Side-chain replacements in a nanobody designed against janus-A

The target was the sex-regulated protein janus-A from Tenebrionidae, with the sequence: MSVIPQVADADIDPNGVFKYILIKLTCPNSDGKIEEKNIVRGYASCPYHSDINDKVTEELQNLKSAKTIRDWRTKVLGGGRINHDSEAKNIKVYGYSQGYGKADHEITVEILKKKYCDYNITWSDEGY

The starting nanobody, numbered sequentially along its chain, was: EVQLVESGGGVVQPGGSLRLSCAASGFTFMTNWMYWYRQAAGIERELIASIYDDGDTDYVDSVKGRFTISRDNSENTMYLQMNSLRAEDTGLYYCASVIWYETPRTLRREFYWGQGTLVTVSS

Co-folded model of the target and the binder:
Amino acid sequence: MSVIPQVADADIDPNGVFKYILIKLTCPNSDGKIEEKNIVRGYASCPYHSDINDKVTEELQNLKSAKTIRDWRTKVLGGGRINHDSEAKNIKVYGYSQGYGKADHEITVEILKKKYCDYNITWSDEGY
Amino acid sequence: EVQLVESGGGVVQPGGSLRLSCAASGFTFMTNWMYWYRQAAGIERELIASIYDDGDTDYVDSVKGRFTISRDNSENTMYLQMNSLRAEDTGLYYCASVIWYETPRTLRREFYWGQGTLVTVSS
């Protein structure tokens, strides 16, 4: 059974080069037990890493207002960039966020592999 | 040092009322999530009510409409008003909190419990 199933583990744009953030999400479940997981979010419409966090905050607040989740807390663990080529089934994770620092891209790749299981997914500590 | 101290438990007849209190110290009360749990004999503790830092509340179905959670941030105290008590409400009632410890690289949580206060609803 997946942890916090109401919130997707990964939500990224289907194509392009865009910024991403890695977030630790904490929520109480229906039994009151505190659950936590890392989630990946990245959107070409977000020129700054902080814009991505704003969008995620809105997503989570909407879920709380709809009573889909009871509450939430987040910590941005870092950021970077994703190059997503859905036609070639390639994803590259690299770079860093000026404000949030570099995410542990290995964690991000592990998360993406579950959703994009037929992809070639790589990461690099280099790049911007 | 985090401390949570429950009070207000006792013996009451079915249909009666009790008000539980939880005095909190050792952390920033107003910014943390607070909970009431209960434990009947031989059963794991169950969440019954939650109150968040923005004042929003949540209840399990078995207590909705009968129990009211509230907090007084000026007194660092959480309350549980229990009305229309039933025999199945008998148990040990625990105050709990999730305390967040944040560093630049991580967010760690610790769950803290009080000692419990006994509520007995006897027919």

All structures and binding effects described here were computed, and experiments might show something different.

The first mutant, W33N in CDR1, was predicted to weaken binding greatly. The binder's tryptophan had lain against target residues P28, I34, D71, W72 and R73 and formed a hydrogen bond to D71. With asparagine, no reliable binding pose emerged, probably because a small amide could not cover the surface that the indole occupied in this arrangement. The starting design remained the incumbent, the best design so far and the parent of the next mutant.

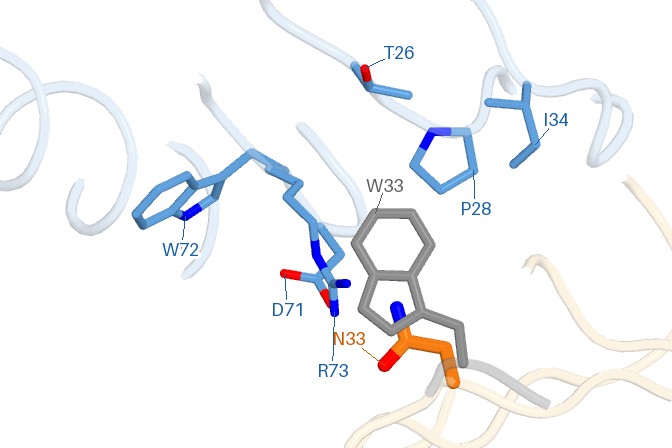
W33N on the starting pose near target P28, D71 and R73, with the old side chain gray, the new one orange and target residues blue. In every panel, a dashed line is a polar contact in that particular model; the text counts only contacts that most of the models share.

D58Y/L107H, in CDR2 and CDR3, was computed to be highly unfavorable. Binder D58 had formed a salt bridge with target R70, while L107 rested on target R73 and K75 and made a backbone hydrogen bond to K24. Leucine suits the aliphatic stems of such basic residues. The mutant could not be placed with confidence, and either replacement might have been responsible.

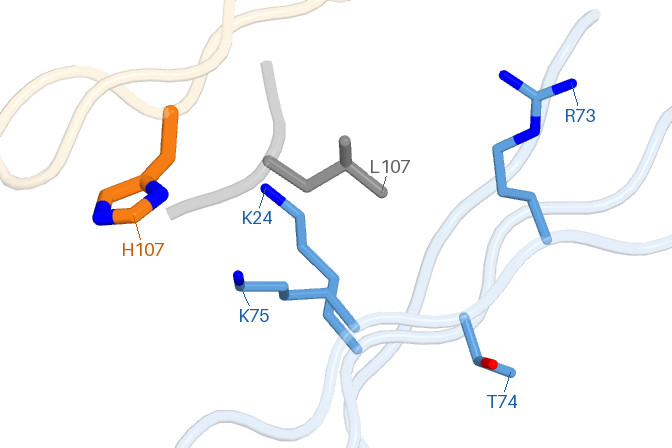
L107H on the starting pose, beside target K24, R73 and K75.

W33N/Y52L was a far poorer predicted binder. It removed both the tryptophan and the CDR2 tyrosine, two rings that shared target P28 and D71, and left no well-defined complex. Since W33N alone had been so costly, the effect of the leucine could not be judged.

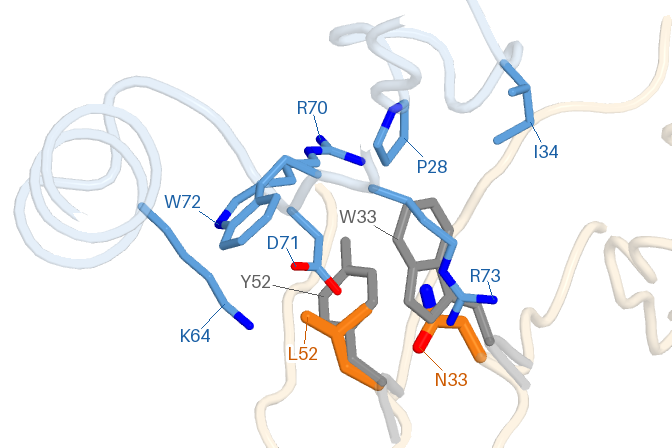
W33N/Y52L overlaid on the starting pose near target P28, R70 and D71.

W33R/D58I was expected to hurt severely. Arginine might in principle have paired with target D71, but it lacked the broad face of the indole, and isoleucine could not keep the salt bridge to target R70. No dependable pose was available to separate these effects.

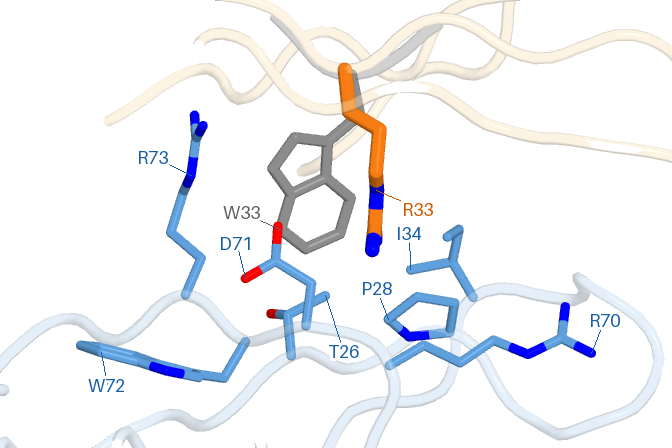
W33R on the starting pose, among target P28, D71 and R73.

The CDR2 pair S50T/Y52N was predicted to be very harmful, and its position on the target was uncertain. Binder S50 had made no consistent contact, whereas Y52 had leaned on target P28 and D71. Loss of the ring was therefore the likelier cause, although the threonine could not be excluded.

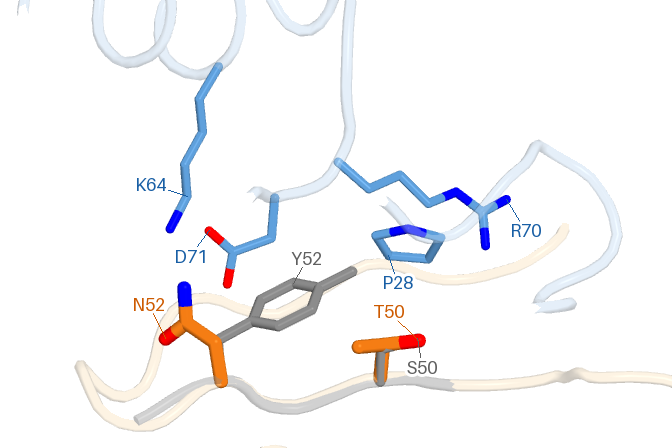
S50T/Y52N overlaid on the starting pose near target P28 and D71.

R109H in CDR3 was predicted to strengthen binding, and it became the incumbent. The arginine had packed against target I34, hydrogen-bonded to its backbone and formed a salt bridge with target E36. Histidine kept only the packing, which suggested that the polar contacts of the long, flexible arginine were dispensable. Elsewhere, binder W33 gained contact with target C27, framework Y37 moved its hydrogen bond from the backbone of target G32 to that of D31, and framework L47 lost contact with G32.

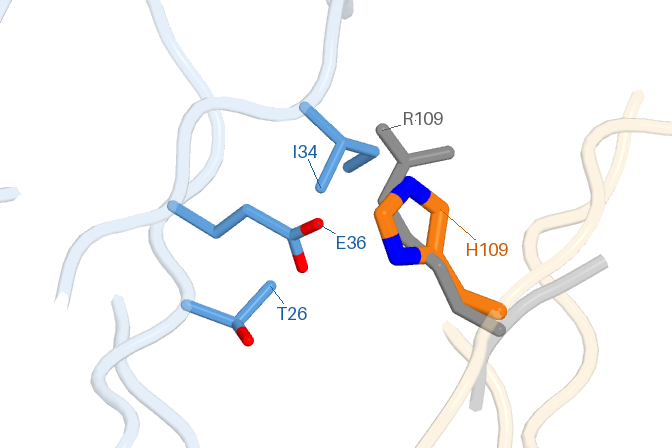
R109H beside target T26, I34 and E36.

On this background, W33N was computed to be strongly unfavorable. The tryptophan had been covering target C27, P28, I34, D71 and W72, with a hydrogen bond to D71, and without it the binder again found no reliable pose. The interface apparently still depended on the large ring.

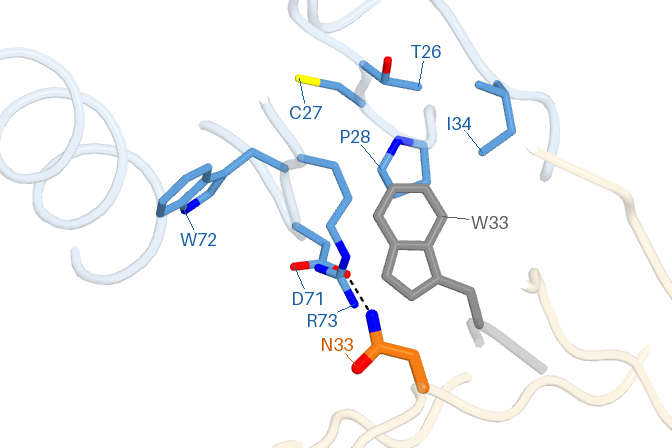
W33N near target C27, P28, I34, D71 and W72.

Y52E/R105L was expected to hurt greatly and gave no convincing complex. Binder Y52 had packed against target P28, R70 and D71, while R105 in CDR3 only grazed target L77. Glutamate removed an aromatic surface and may have brought a negative charge close to D71, though its effect was not isolated.

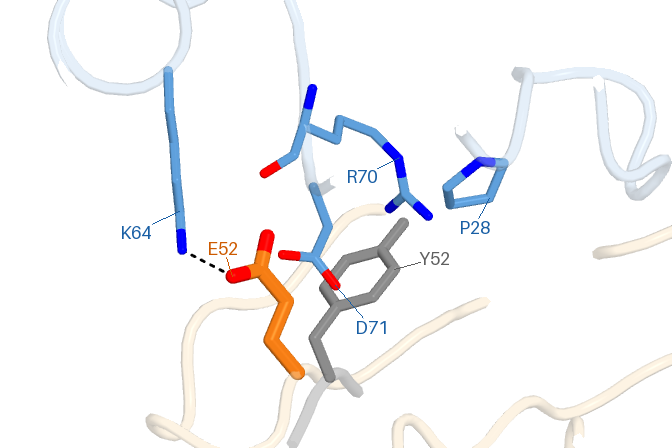
Y52E near target P28, R70 and D71.

R105N/H109A was a better predicted binder, and both replacements were carried forward. Alanine kept the contact with target I34 using only a methyl group, and position 105 exchanged a marginal contact with target L77 for one with K75. The pose also shifted. Binder W33 left target C27 and P28 and gained R70, T31 lost its backbone hydrogen bond to target R73, and Y37 gained packing on target S30 and a hydrogen bond to the backbone of N29. Smaller side chains may have let the binder settle differently, but neither replacement could be credited alone.

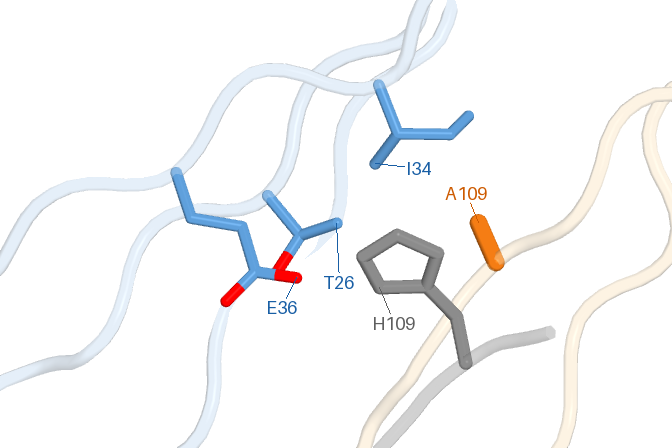
H109A beside target T26, I34 and E36.

D58R/N105P was predicted to weaken binding markedly. Reversing the charge at binder position 58 traded the salt bridge with target R70 for contact with K67 and a hydrogen bond to the backbone of K64, all basic residues unlikely to welcome an arginine. Proline, like asparagine, only brushed target K75, but it may have constrained CDR3, where T103 lost its backbone hydrogen bond to K75. The links from binder D56 to target R70 and from binder Y37 to target N29 also disappeared.

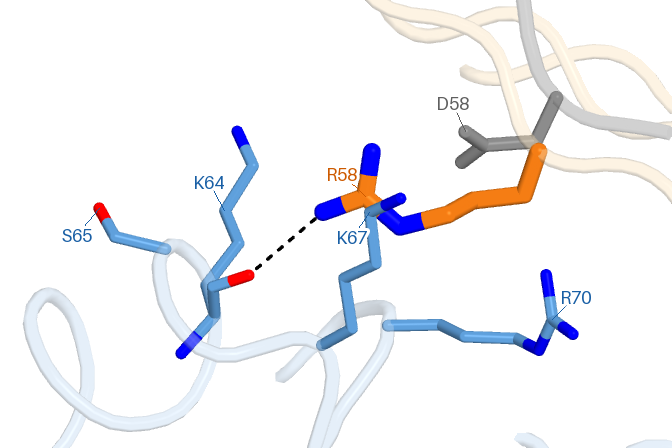
D58R among target K64, K67 and R70.

D58W/T106W was predicted to be harmless but no improvement, so the incumbent stayed. Binder W58 made no steady contact, and CDR3 position 106 remained at the fringe of target K75. Binder Y37 exchanged a hydrogen bond to the backbone of target N29 for one to G32. The salt bridge from D58 to target R70 could thus be given up without net cost, at least in this pairing.

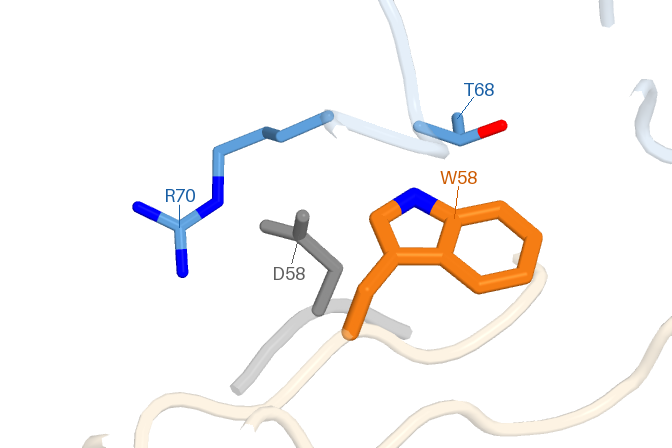
D58W near target T68 and R70.

F111Q in CDR3 was computed to be very unfavorable. The phenylalanine, which initially touched only target I34, by now lay against P28, G32, K33 and I34. Glutamine yielded no trustworthy pose, presumably because a flexible polar chain was a poor substitute for a flat ring against proline and isoleucine.

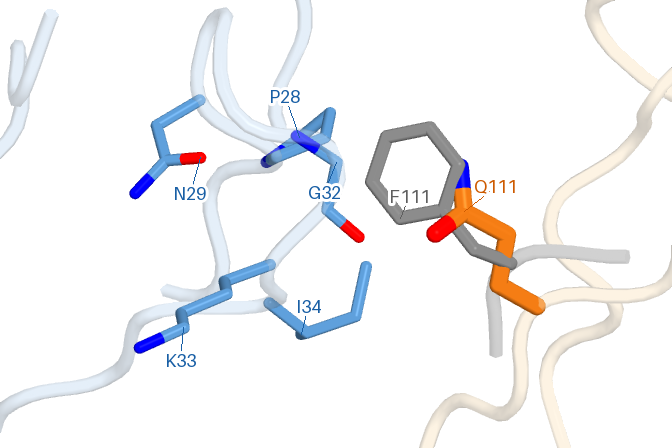
F111Q beside target P28, G32, K33 and I34.

The CDR1 pair M30S/W33N was expected to help, and this mutant became the incumbent. Binder position 30 had no steady contact before or after. The packing of W33 had already narrowed to target R70 and D71; asparagine replaced it with a hydrogen bond to D71, and binder Y52 gained one to the backbone of target R70. The earlier shift in pose had plausibly relieved the tryptophan of its broad packing role, so that a previously damaging replacement now fitted. A contribution from M30S could not be ruled out.

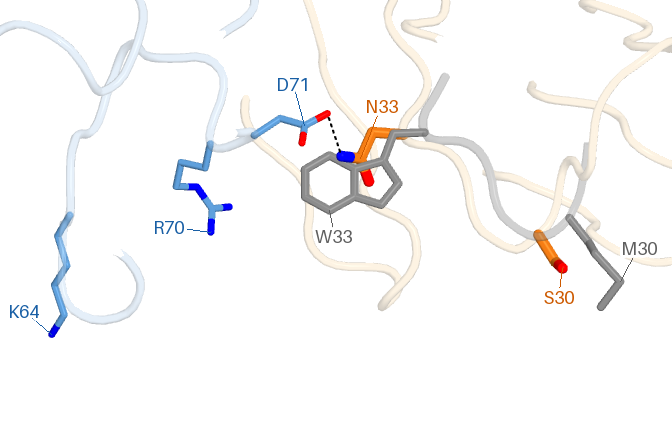
M30S/W33N with target K64, R70 and D71.

With W100Q in CDR3, the design became a much poorer predicted binder. This tryptophan had spanned target T26, P28, D71, W72 and R73, much of the patch that binder W33 covered at the start. The glutamine mutant had no well-defined pose, consistent with this patch needing a large aromatic group from one loop or the other.

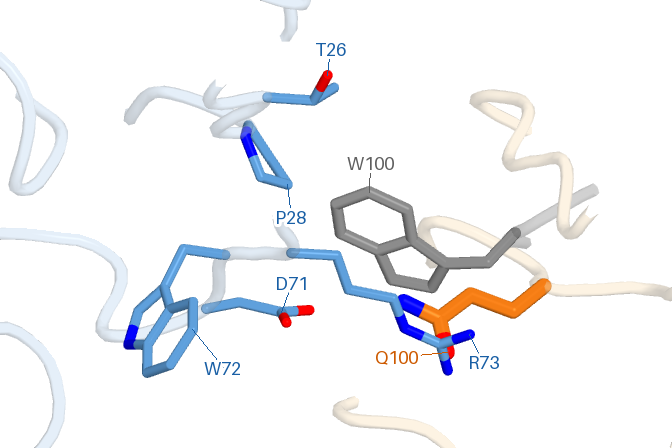
W100Q on the incumbent's pose, among target T26, P28, W72 and R73.

D58W/E110Y was predicted to be harmful. Binder W58 touched target T68 in place of the salt bridge with R70, while CDR3 position 110 only skimmed target I34 in either form. Binder Y52 moved its hydrogen bond from the backbone of target R70 to that of K67, S50 gained one to the backbone of target T68, and Y35 met target D71. These added contacts brought no net benefit, and they did not explain why D58W had been tolerated in its earlier pairing and background.

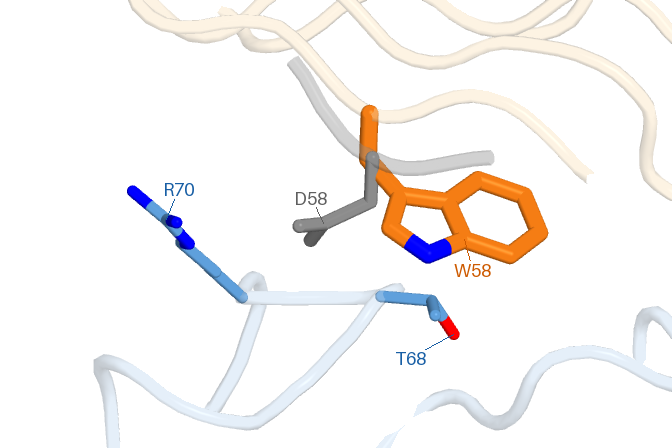
D58W beside target T68 and R70.

V98K in CDR3 was expected to hurt badly. The valine had sat against target P28, a compact nonpolar pairing, and the lysine mutant could not be positioned reliably. A longer side chain probably crowded the site or buried a charge without a suitable partner.

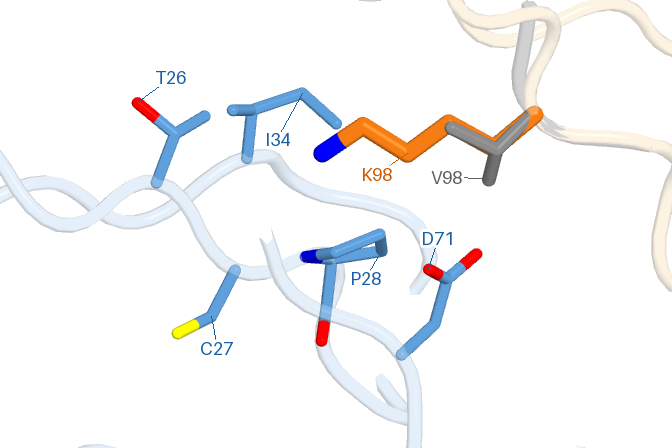
V98K overlaid on the incumbent's pose near target T26, P28 and I34.

For T106R/A109S, the computed effect was strongly unfavorable. Binder position 106 remained peripheral to target K75, but the packing of A109 on target I34 gave way to glancing contacts with T26 and I34. The binder also lost the packing of Y35 on target I69 and the hydrogen bonds from Y37 and Y52 to the target backbone at N29 and R70, although D56 gained a salt bridge with target K67 and V98 reached I34. A hydroxyl beside isoleucine, an extra positive charge near lysine, or both could have accounted for the result.

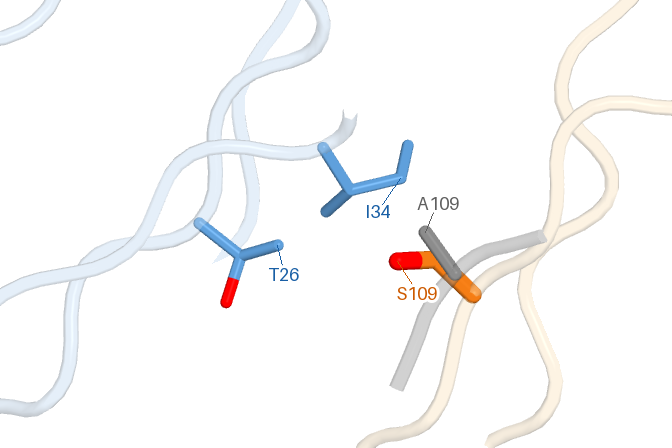
A109S beside target T26 and I34.

E102P/N105R in CDR3 was predicted to weaken binding. Proline abolished the salt bridge from binder E102 to target K75 and made no steady contact of its own, while the restored arginine scarcely reached K75. Binder Y52 and D56 lost their polar bonds to target R70, and Y35 left target I69, though Y37 gained a hydrogen bond to the backbone of target G32 and L47 met R70. A more positive loop may have suited this basic surface less well, but the rigidity of proline was another possible cause.

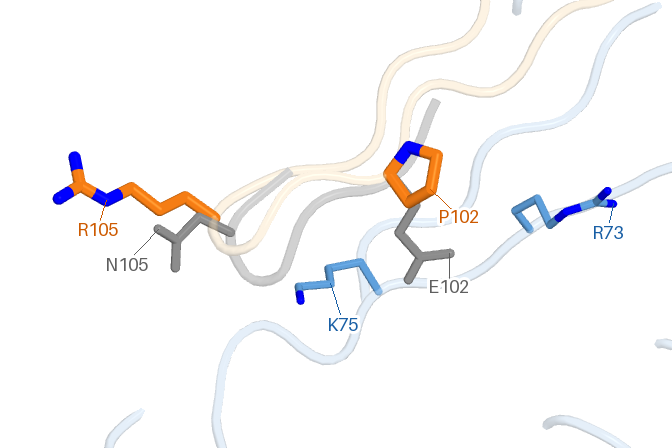
E102P/N105R near target R73 and K75.

The best design overall carried M30S/W33N/R105N/R109A and was a far better predicted binder than the start, with a confidently modelled interface. Its sequence was: EVQLVESGGGVVQPGGSLRLSCAASGFTFSTNNMYWYRQAAGIERELIASIYDDGDTDYVDSVKGRFTISRDNSENTMYLQMNSLRAEDTGLYYCASVIWYETPNTLRAEFYWGQGTLVTVSS

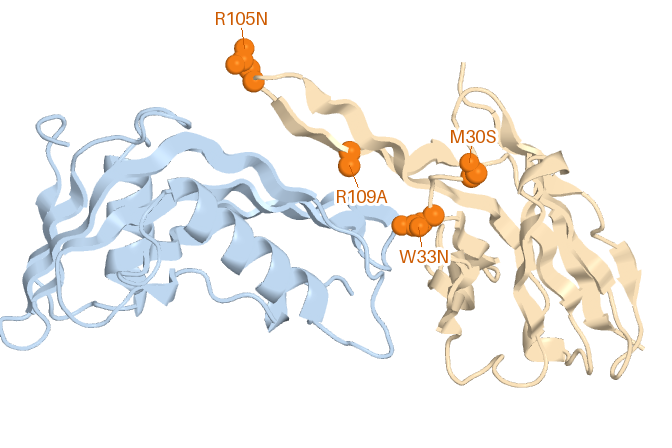
The whole final complex, with the target pale blue, the binder pale orange and the side chains that differ from the start as orange spheres.

Taken together, the predictions favored a nonpolar CDR3 core over target P28 and I34, with large aromatic rings at binder positions 100 and 111, a compact hydrophobic residue at 98 and a small one at 109, where a salt bridge to target E36 was unnecessary. Position 33 depended on context: it appeared to need tryptophan while it covered P28, but accepted an asparagine bonded to target D71 in the shifted pose, alongside M30S.

Around this core, the favored design met basic target residues with acids, pairing binder E102 with K75 and binder D56 and D58 with R70, although D58 was replaceable in one mutant. Binder Y52 packed on R70 and bonded to its backbone, L107 lay along target R73 to K75, and backbone hydrogen bonds tied binder T103 and P104 to K75 and L107 to K24. Framework Y37, L47 and W113 held the target loop around S30 and G32, while binder Y35 and L47 covered target I69. The predictions argued against polar or charged replacements at binder positions 98, 100 and 111. Less certainly, because the evidence came from paired replacements, they also disfavored losing the ring at 52, the acid at 102 or the leucine at 107, placing serine at 109, and adding proline to CDR3 or positive charge opposite target R70 and K75.